# Mutating a minibinder against reactive intermediate/imine deaminase

The target was reactive intermediate/imine deaminase.

Target sequence: MNSKKKIDTGGAVMGPYSPGISVKDHIWLSGQIDISQDGIEEQTKGTLTKIDGLLEAAGSSREDLVKVTVLMTDIGFYSTINEVYSEWLGDAMPPARAAYAVRDLPAGALVEIVCEAFRGSGVNES

Starting binder sequence: SLLREVAEEGLAAVEALERSVREEGRPAGPSPEAVERIRALIDALPPEVAGQAQTAREILAALARVKSLPSPENRLFTFRLFRYPLRQIRDN

Computed backbone of the complex, before any changes:
Amino acid sequence: MNSKKKIDTGGAVMGPYSPGISVKDHIWLSGQIDISQDGIEEQTKGTLTKIDGLLEAAGSSREDLVKVTVLMTDIGFYSTINEVYSEWLGDAMPPARAAYAVRDLPAGALVEIVCEAFRGSGVNES
Amino acid sequence: SLLREVAEEGLAAVEALERSVREEGRPAGPSPEAVERIRALIDALPPEVAGQAQTAREILAALARVKSLPSPENRLFTFRLFRYPLRQIRDN
Repeated sequence: MNSKKKIDTGGAVMGPYSPGISVKDHIWLSGQIDISQDGIEEQTKGTLTKIDGLLEAAGSSREDLVKVTVLMTDIGFYSTINEVYSEWLGDAMPPARAAYAVRDLPAGALVEIVCEAFRGSGVNES
Repeated sequence: SLLREVAEEGLAAVEALERSVREEGRPAGPSPEAVERIRALIDALPPEVAGQAQTAREILAALARVKSLPSPENRLFTFRLFRYPLRQIRDN
């Protein structure tokens, strides 16, 4: 059966949602933010670190990302987010991406990143 | 339990913050003494609850920076959101 499985790293969430859900090899992560950090560069780094943790808990990694949506509260953050994201992504094939500004994000976050992955899709074995 | 105590301290801080907005028209973050007390409680948590400890640290950091949050409506909404994870921690 294709039952939903919760992806859990032991933290608490800010609403009635799961941090992530998998069905077979399809992975959907809730949007991640890191309000423990001050400023756009550090919030982006912390957010990506949380995404790594959720992917690992799902038996996956950033190489398996297929879609990333980047939400920011000021389009002027775009270049800084891109620099951090690009360095973090390294040699992995970039996933499909959307990026845009919104008026506000939860908890006063400057950036929120939403990810989808397909477990095992990042392996370059032929 | 120590985890419950952390959650109750966090909830009290959120309530006090909401009260300051309601009664004085501006948020008052927790005092430096309250921040240190709550941080010490969090640091004393055992490794078995590291995920909840990290959530509590994030909330404490945000409450300590309350004057820097962008908009009045977002600030008030944000503090109410912290009740959800803190209640999960308290009741778990």

All structures and effects on binding were computed, not measured.

## Helices 3 and 4 and the loop between them

The first mutant, R to M at binder position 65, was predicted to bind worse than the starting design, which served as the reference until a mutant improved on it. R65, on helix 3, had hydrogen-bonded to the backbone of target I35 and rested against target D38. The mutant could not be placed reliably, but methionine's side chain cannot donate that bond, a plausible cost.

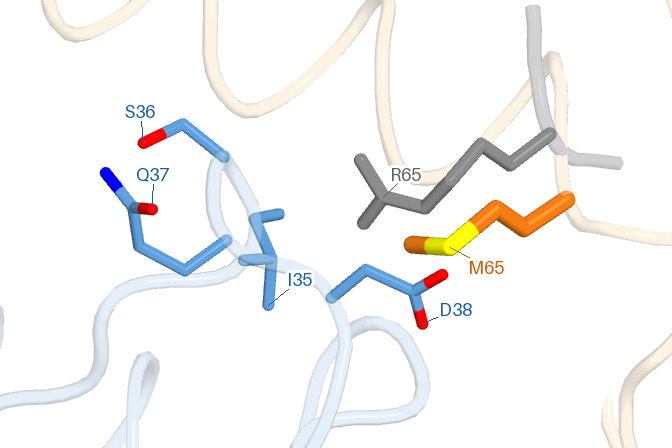
R to M at position 65, with the old side chain gray, the new one orange and target I35, S36, Q37 and D38 blue. Dashes in these pictures mark polar contacts in a single prediction; the discussion ignores those that don't recur across predictions.

Together, L to H at position 81 and P to D at position 85 were predicted to weaken binding. On helix 4, L81 had touched target P106, and P85 had lain against target A12, V13 and M14. Polar replacements probably suited these nonpolar partners poorly, though the complex was uncertain and neither mutation could be blamed alone.

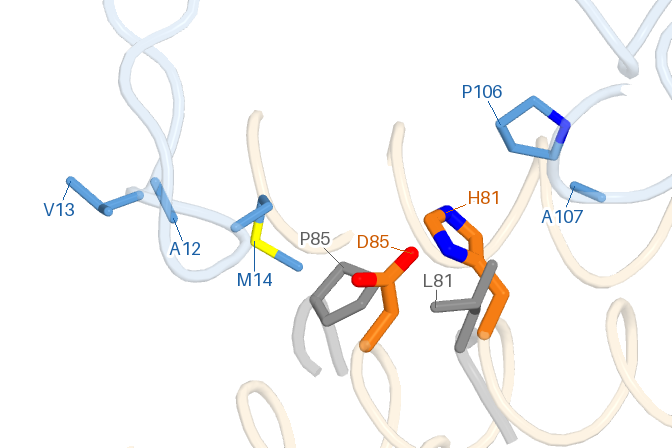
L to H at position 81 and P to D at position 85, with target A12, V13, M14, P106 and A107.

With R to N at position 65, computed binding went down. No dependable structure emerged. Asparagine can donate hydrogen bonds, but it may have been too short to reach the target I35 backbone as arginine had.

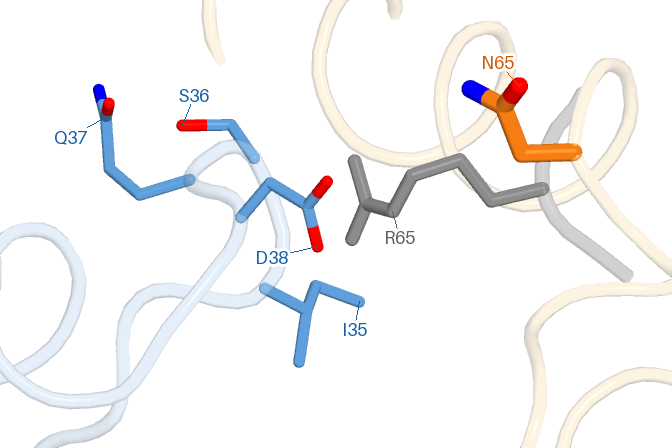
R to N at position 65, beside target I35 through D38.

Combining E to M at position 58 with F to Y at position 82 was predicted to be damaging. Binder E58 had formed a salt bridge with target K50, while F82 had nestled among target M14, I35 and A107. Losing the charge or adding a hydroxyl to a greasy site could each have hurt; the mutant's placement was unresolved.

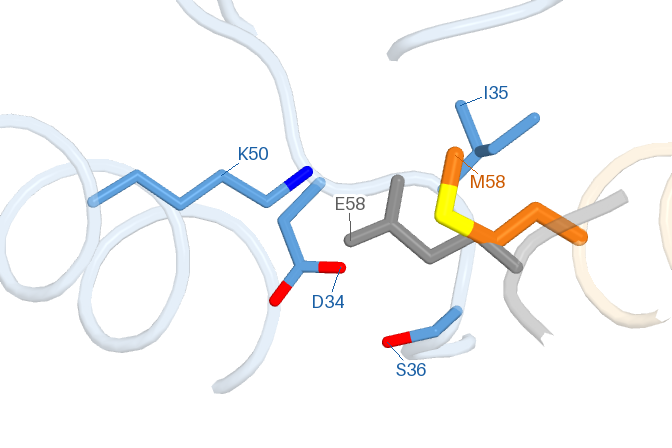
E to M at position 58, with target D34, I35, S36 and K50.

A to G at position 61 lowered computed binding. The alanine had touched target S36, and the new contacts were uncertain. Glycine removes the methyl group and tends to loosen helices, so either effect might have contributed.

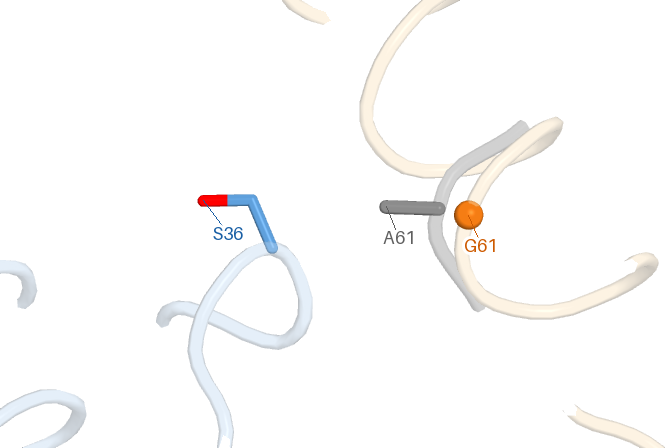
A to G at position 61, next to target S36.

The mutant with L to N at position 81 was predicted to bind worse. It gave no trustworthy complex, but the result suggested that leucine's nonpolar contact with target P106 was worth more than a small amide could offer.

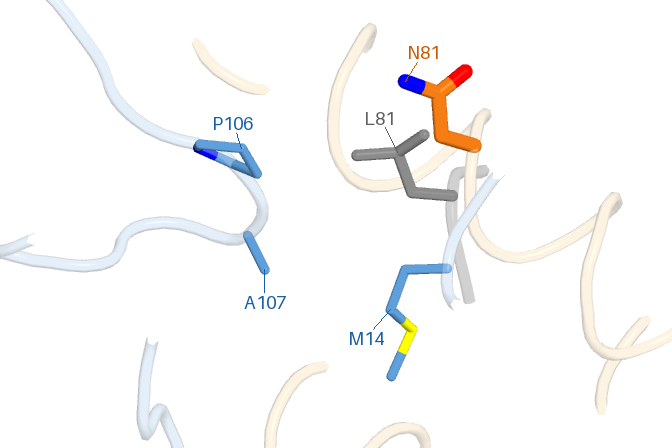
L to N at position 81, with target M14, P106 and A107.

S to H at position 71 was predicted to weaken binding. This loop serine had no persistent target contact, and the histidine could not be located with confidence, so contacts did not explain the result.

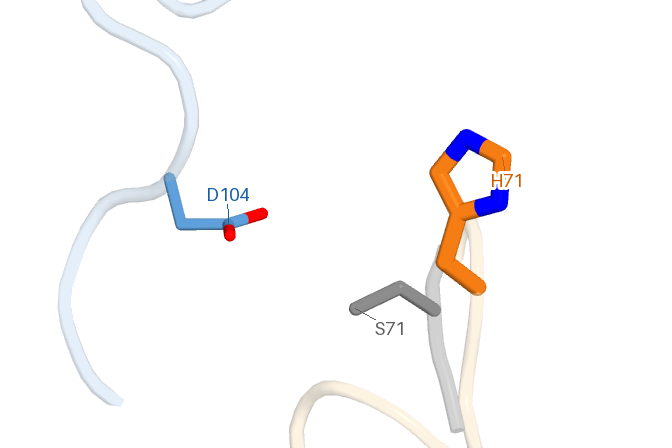
S to H at position 71, near target D104.

## Facing the target loops around M14 and I35

Y to F at position 84 was predicted to be tolerated, with binding about unchanged, and the starting design remained the reference. On helix 4, the tyrosine had lain along target V13, M14, G15 and P16. Phenylalanine kept all but V13, suggesting that the ring mattered more than the hydroxyl.

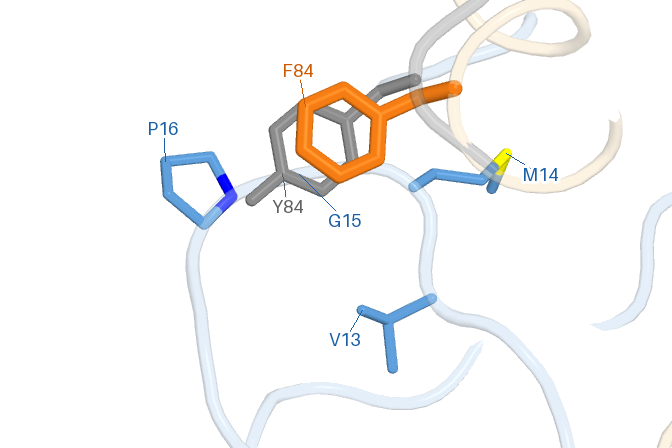
Y to F at position 84, along target V13 through P16.

Q to L at position 52 was predicted to strengthen binding, and this mutant became the reference. The helix 3 residue kept its backbone-to-backbone hydrogen bond with target G10 and now also pressed against target G11 and A12, although binder I89 lost its contact with A12. Leucine probably covered these small residues better than polar glutamine had.

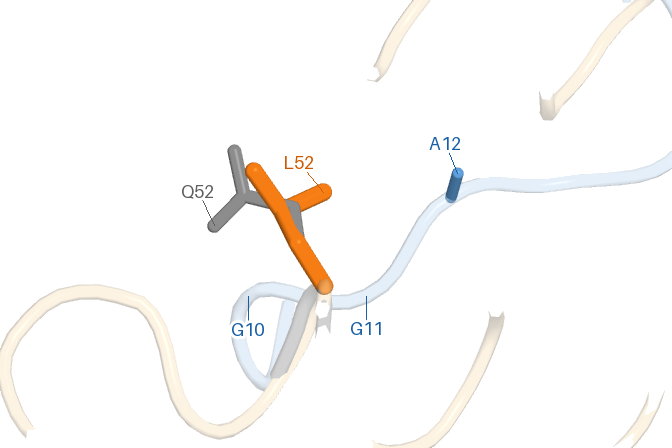
Q to L at position 52, with target G10, G11 and A12.

Against the new reference, E to L at position 58 reduced computed binding. The glutamate had touched target I35 and S36 and paired with target K50, despite lying near the like charge of target D34. The mutant's arrangement was unclear, but removing that repulsion apparently did not repay the loss of a polar interaction.

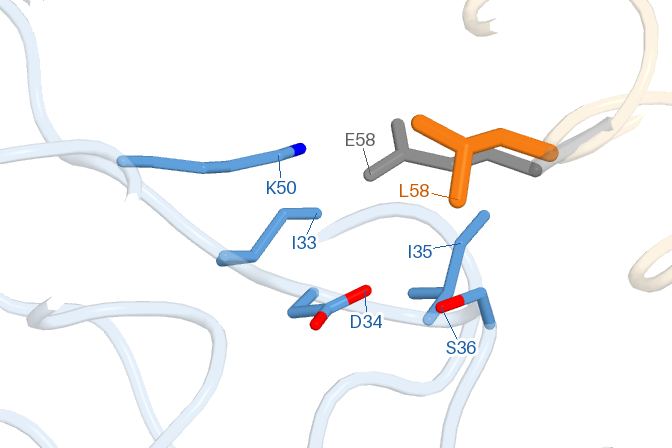
E to L at position 58, with target I33 through S36 and K50.

P to Y at position 85 was predicted to be severely damaging. Compact proline had fitted against target A12, V13 and M14. A large ring may have crowded this loop, though no reliable structure was available to show it.

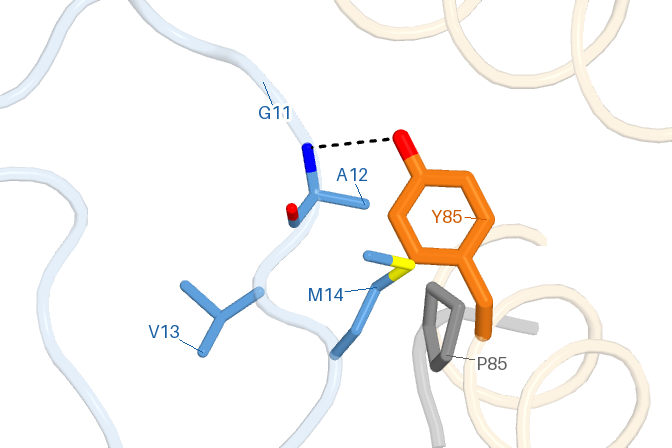
P to Y at position 85, facing target G11 through M14.

After T to Y at position 55, computed binding fell sharply. On helix 3, threonine had both touched target A12 and hydrogen-bonded to its backbone. The new geometry was uncertain, but tyrosine's hydroxyl probably sat too far out to reproduce that close fit.

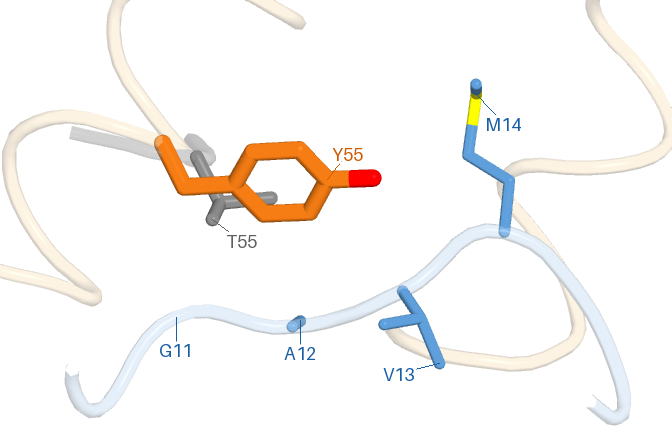
T to Y at position 55, facing target G11 through M14.

## Between target M14, I35 and A107

The double mutant with L to F at position 69 and P to A at position 85 was predicted to bind better and became the reference. In the binder's loop, L69 had made no lasting target contact, whereas F69 reached target A107 and G108. Binder A85 touched only target M14, giving up proline's contacts with A12 and V13.

Elsewhere, binder R65 gained a salt bridge with target D38, N74 bonded to the target L105 backbone, and T55 met target M14. In exchange, binder L52 lost its hold on target G10 and G11, and T55 lost its bond to target A12. The ring's added reach may have helped, as may alanine's better fit to a helix, but neither mutation was tested alone.

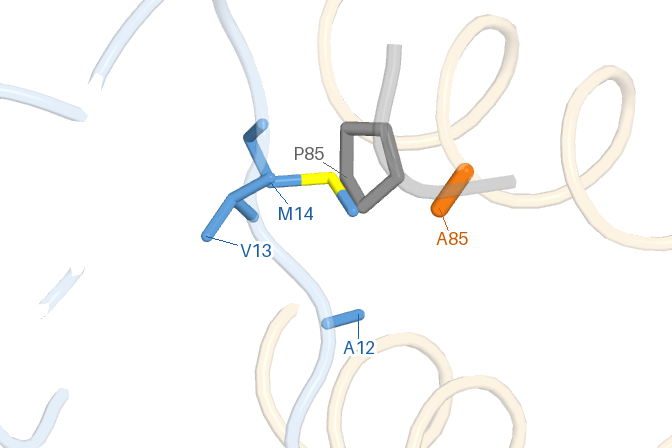
P to A at position 85, with target A12, V13 and M14.

A to L at position 62 was predicted to weaken binding greatly. This helix 3 alanine had sat directly against target I35. Leucine yielded no credible complex, possibly because there was little room for it.

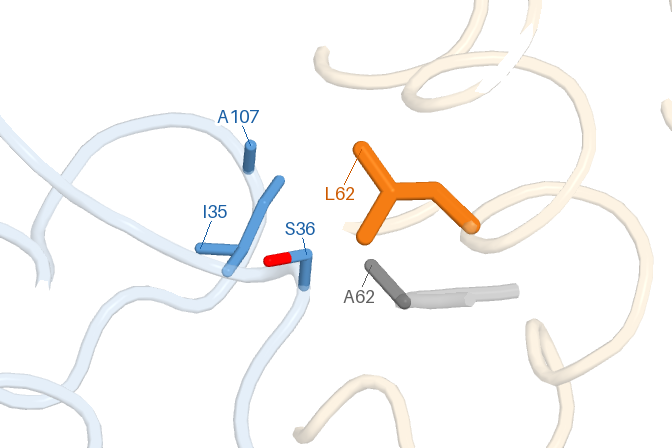
A to L at position 62, with target I35, S36 and A107.

Computed binding also went down with A to Y at position 62, though less steeply. Tyrosine kept target I35 and reached target A107 and G108, but binder F69 lost those same two partners and binder A61 left target S36. The ring seemed to displace existing contacts as it made its own. Gains by binder T55 and Y84 on the target's M14 loop evidently did not compensate.

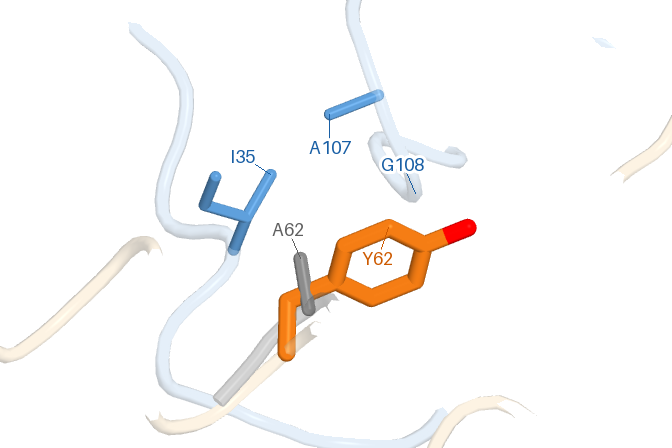
A to Y at position 62, with target I35, A107 and G108.

A to I at position 62 was likewise predicted to be damaging. Isoleucine still touched target I35, and binder L52 and T55 regained their hydrogen bonds, but R65 parted from target D38 and T55 from target M14. Every larger residue tried here fared worse than alanine, suggesting a tight site, although size alone did not explain why leucine fared worst.

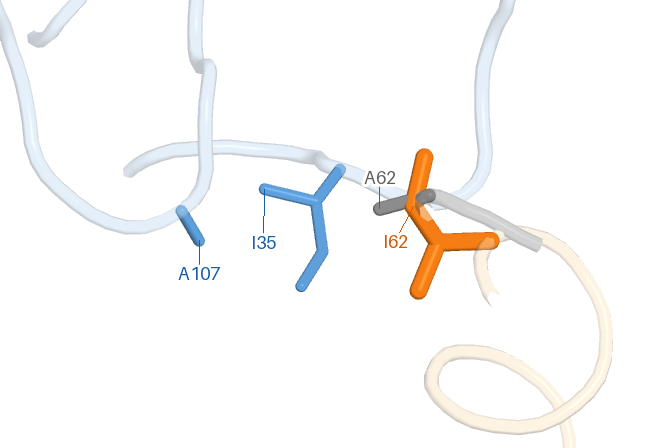
A to I at position 62, with target I35 and A107.

E to Y at position 58 left computed binding about level, so the reference kept glutamate. Tyrosine gave up the salt bridge with target K50 but spread over target M14, D34, I35 and S36 and hydrogen-bonded to the I35 backbone. These contacts may have offset the loss in a way that leucine, with no polar group, could not. Other contacts shifted too, with gains at target G10 through A12 and losses that included target D104 and G108.

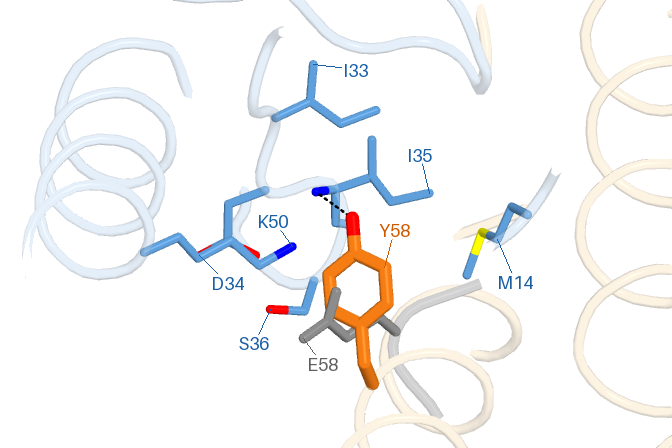
E to Y at position 58, with target M14, I33 through S36 and K50.

## Helix 1, away from the contact surface

A to L at binder position 13 was predicted to be advantageous and was carried forward. Neither residue made a sustained contact with the target. Binder L52 recovered target G10 and G11, and T55 traded its contact with target M14 for the bond to target A12, while binder S71 and N74 lost hydrogen bonds to target D104 and A107, respectively. Similar shifts had appeared in mutants that did not improve, so they did not explain the gain. An effect on the binder's own fold was one possibility.

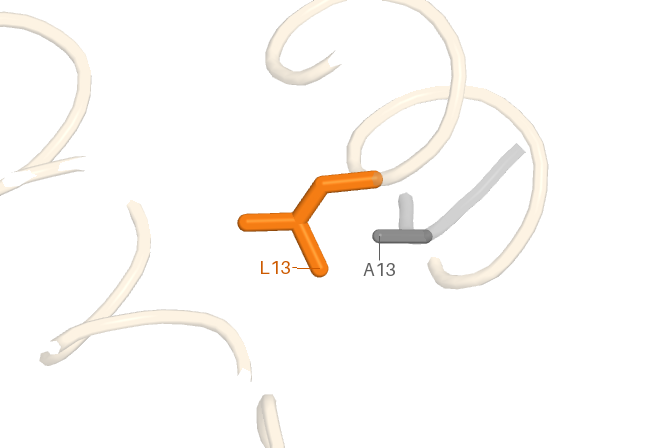
A to L at position 13, with no target residue close enough to be drawn.

## The interface as a whole

This last mutant was the best overall and was predicted to bind far better than the start. It carried A to L at position 13, Q to L at position 52, L to F at position 69 and P to A at position 85.

Final binder sequence: SLLREVAEEGLALVEALERSVREEGRPAGPSPEAVERIRALIDALPPEVAGLAQTAREILAALARVKSFPSPENRLFTFRLFRYALRQIRDN

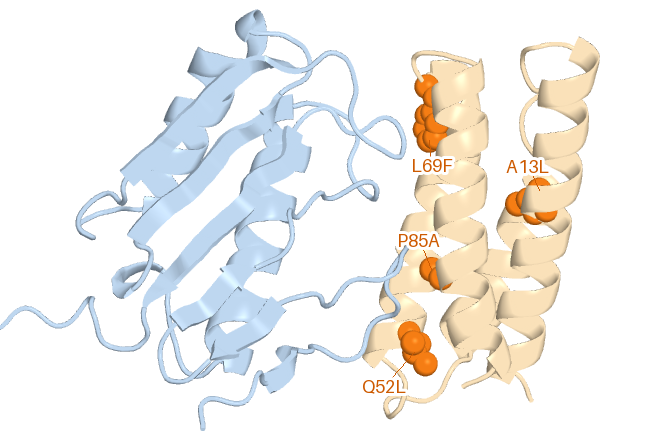
The whole final complex, with the target pale blue, the binder pale orange and the side chains that differ from the start as orange spheres.

The predictions favored a binder that covered the target's loops with well-fitting nonpolar side chains and hydrogen-bonded to their backbones. Along target G10 through P16, that meant leucine at binder position 52, a short hydrogen-bonding threonine at 55, either tyrosine or phenylalanine at 84 and a compact residue at 85. Around target I35, it meant alanines at binder positions 61 and 62, a long donor such as arginine at 65, and a side chain capable of a polar interaction, glutamate or tyrosine, at 58.

Toward target M14 and P106 through G108, the favored design had leucine at binder position 81 and phenylalanines at 69 and 82, although both rings were tested only in double mutants. Away from the interface, leucine was preferred to alanine at 13. The predictions argued against bulk at 55, 62 and 85, glycine at 61, histidine at 71, polar residues at 81, a purely nonpolar residue at 58 and the loss of arginine at 65.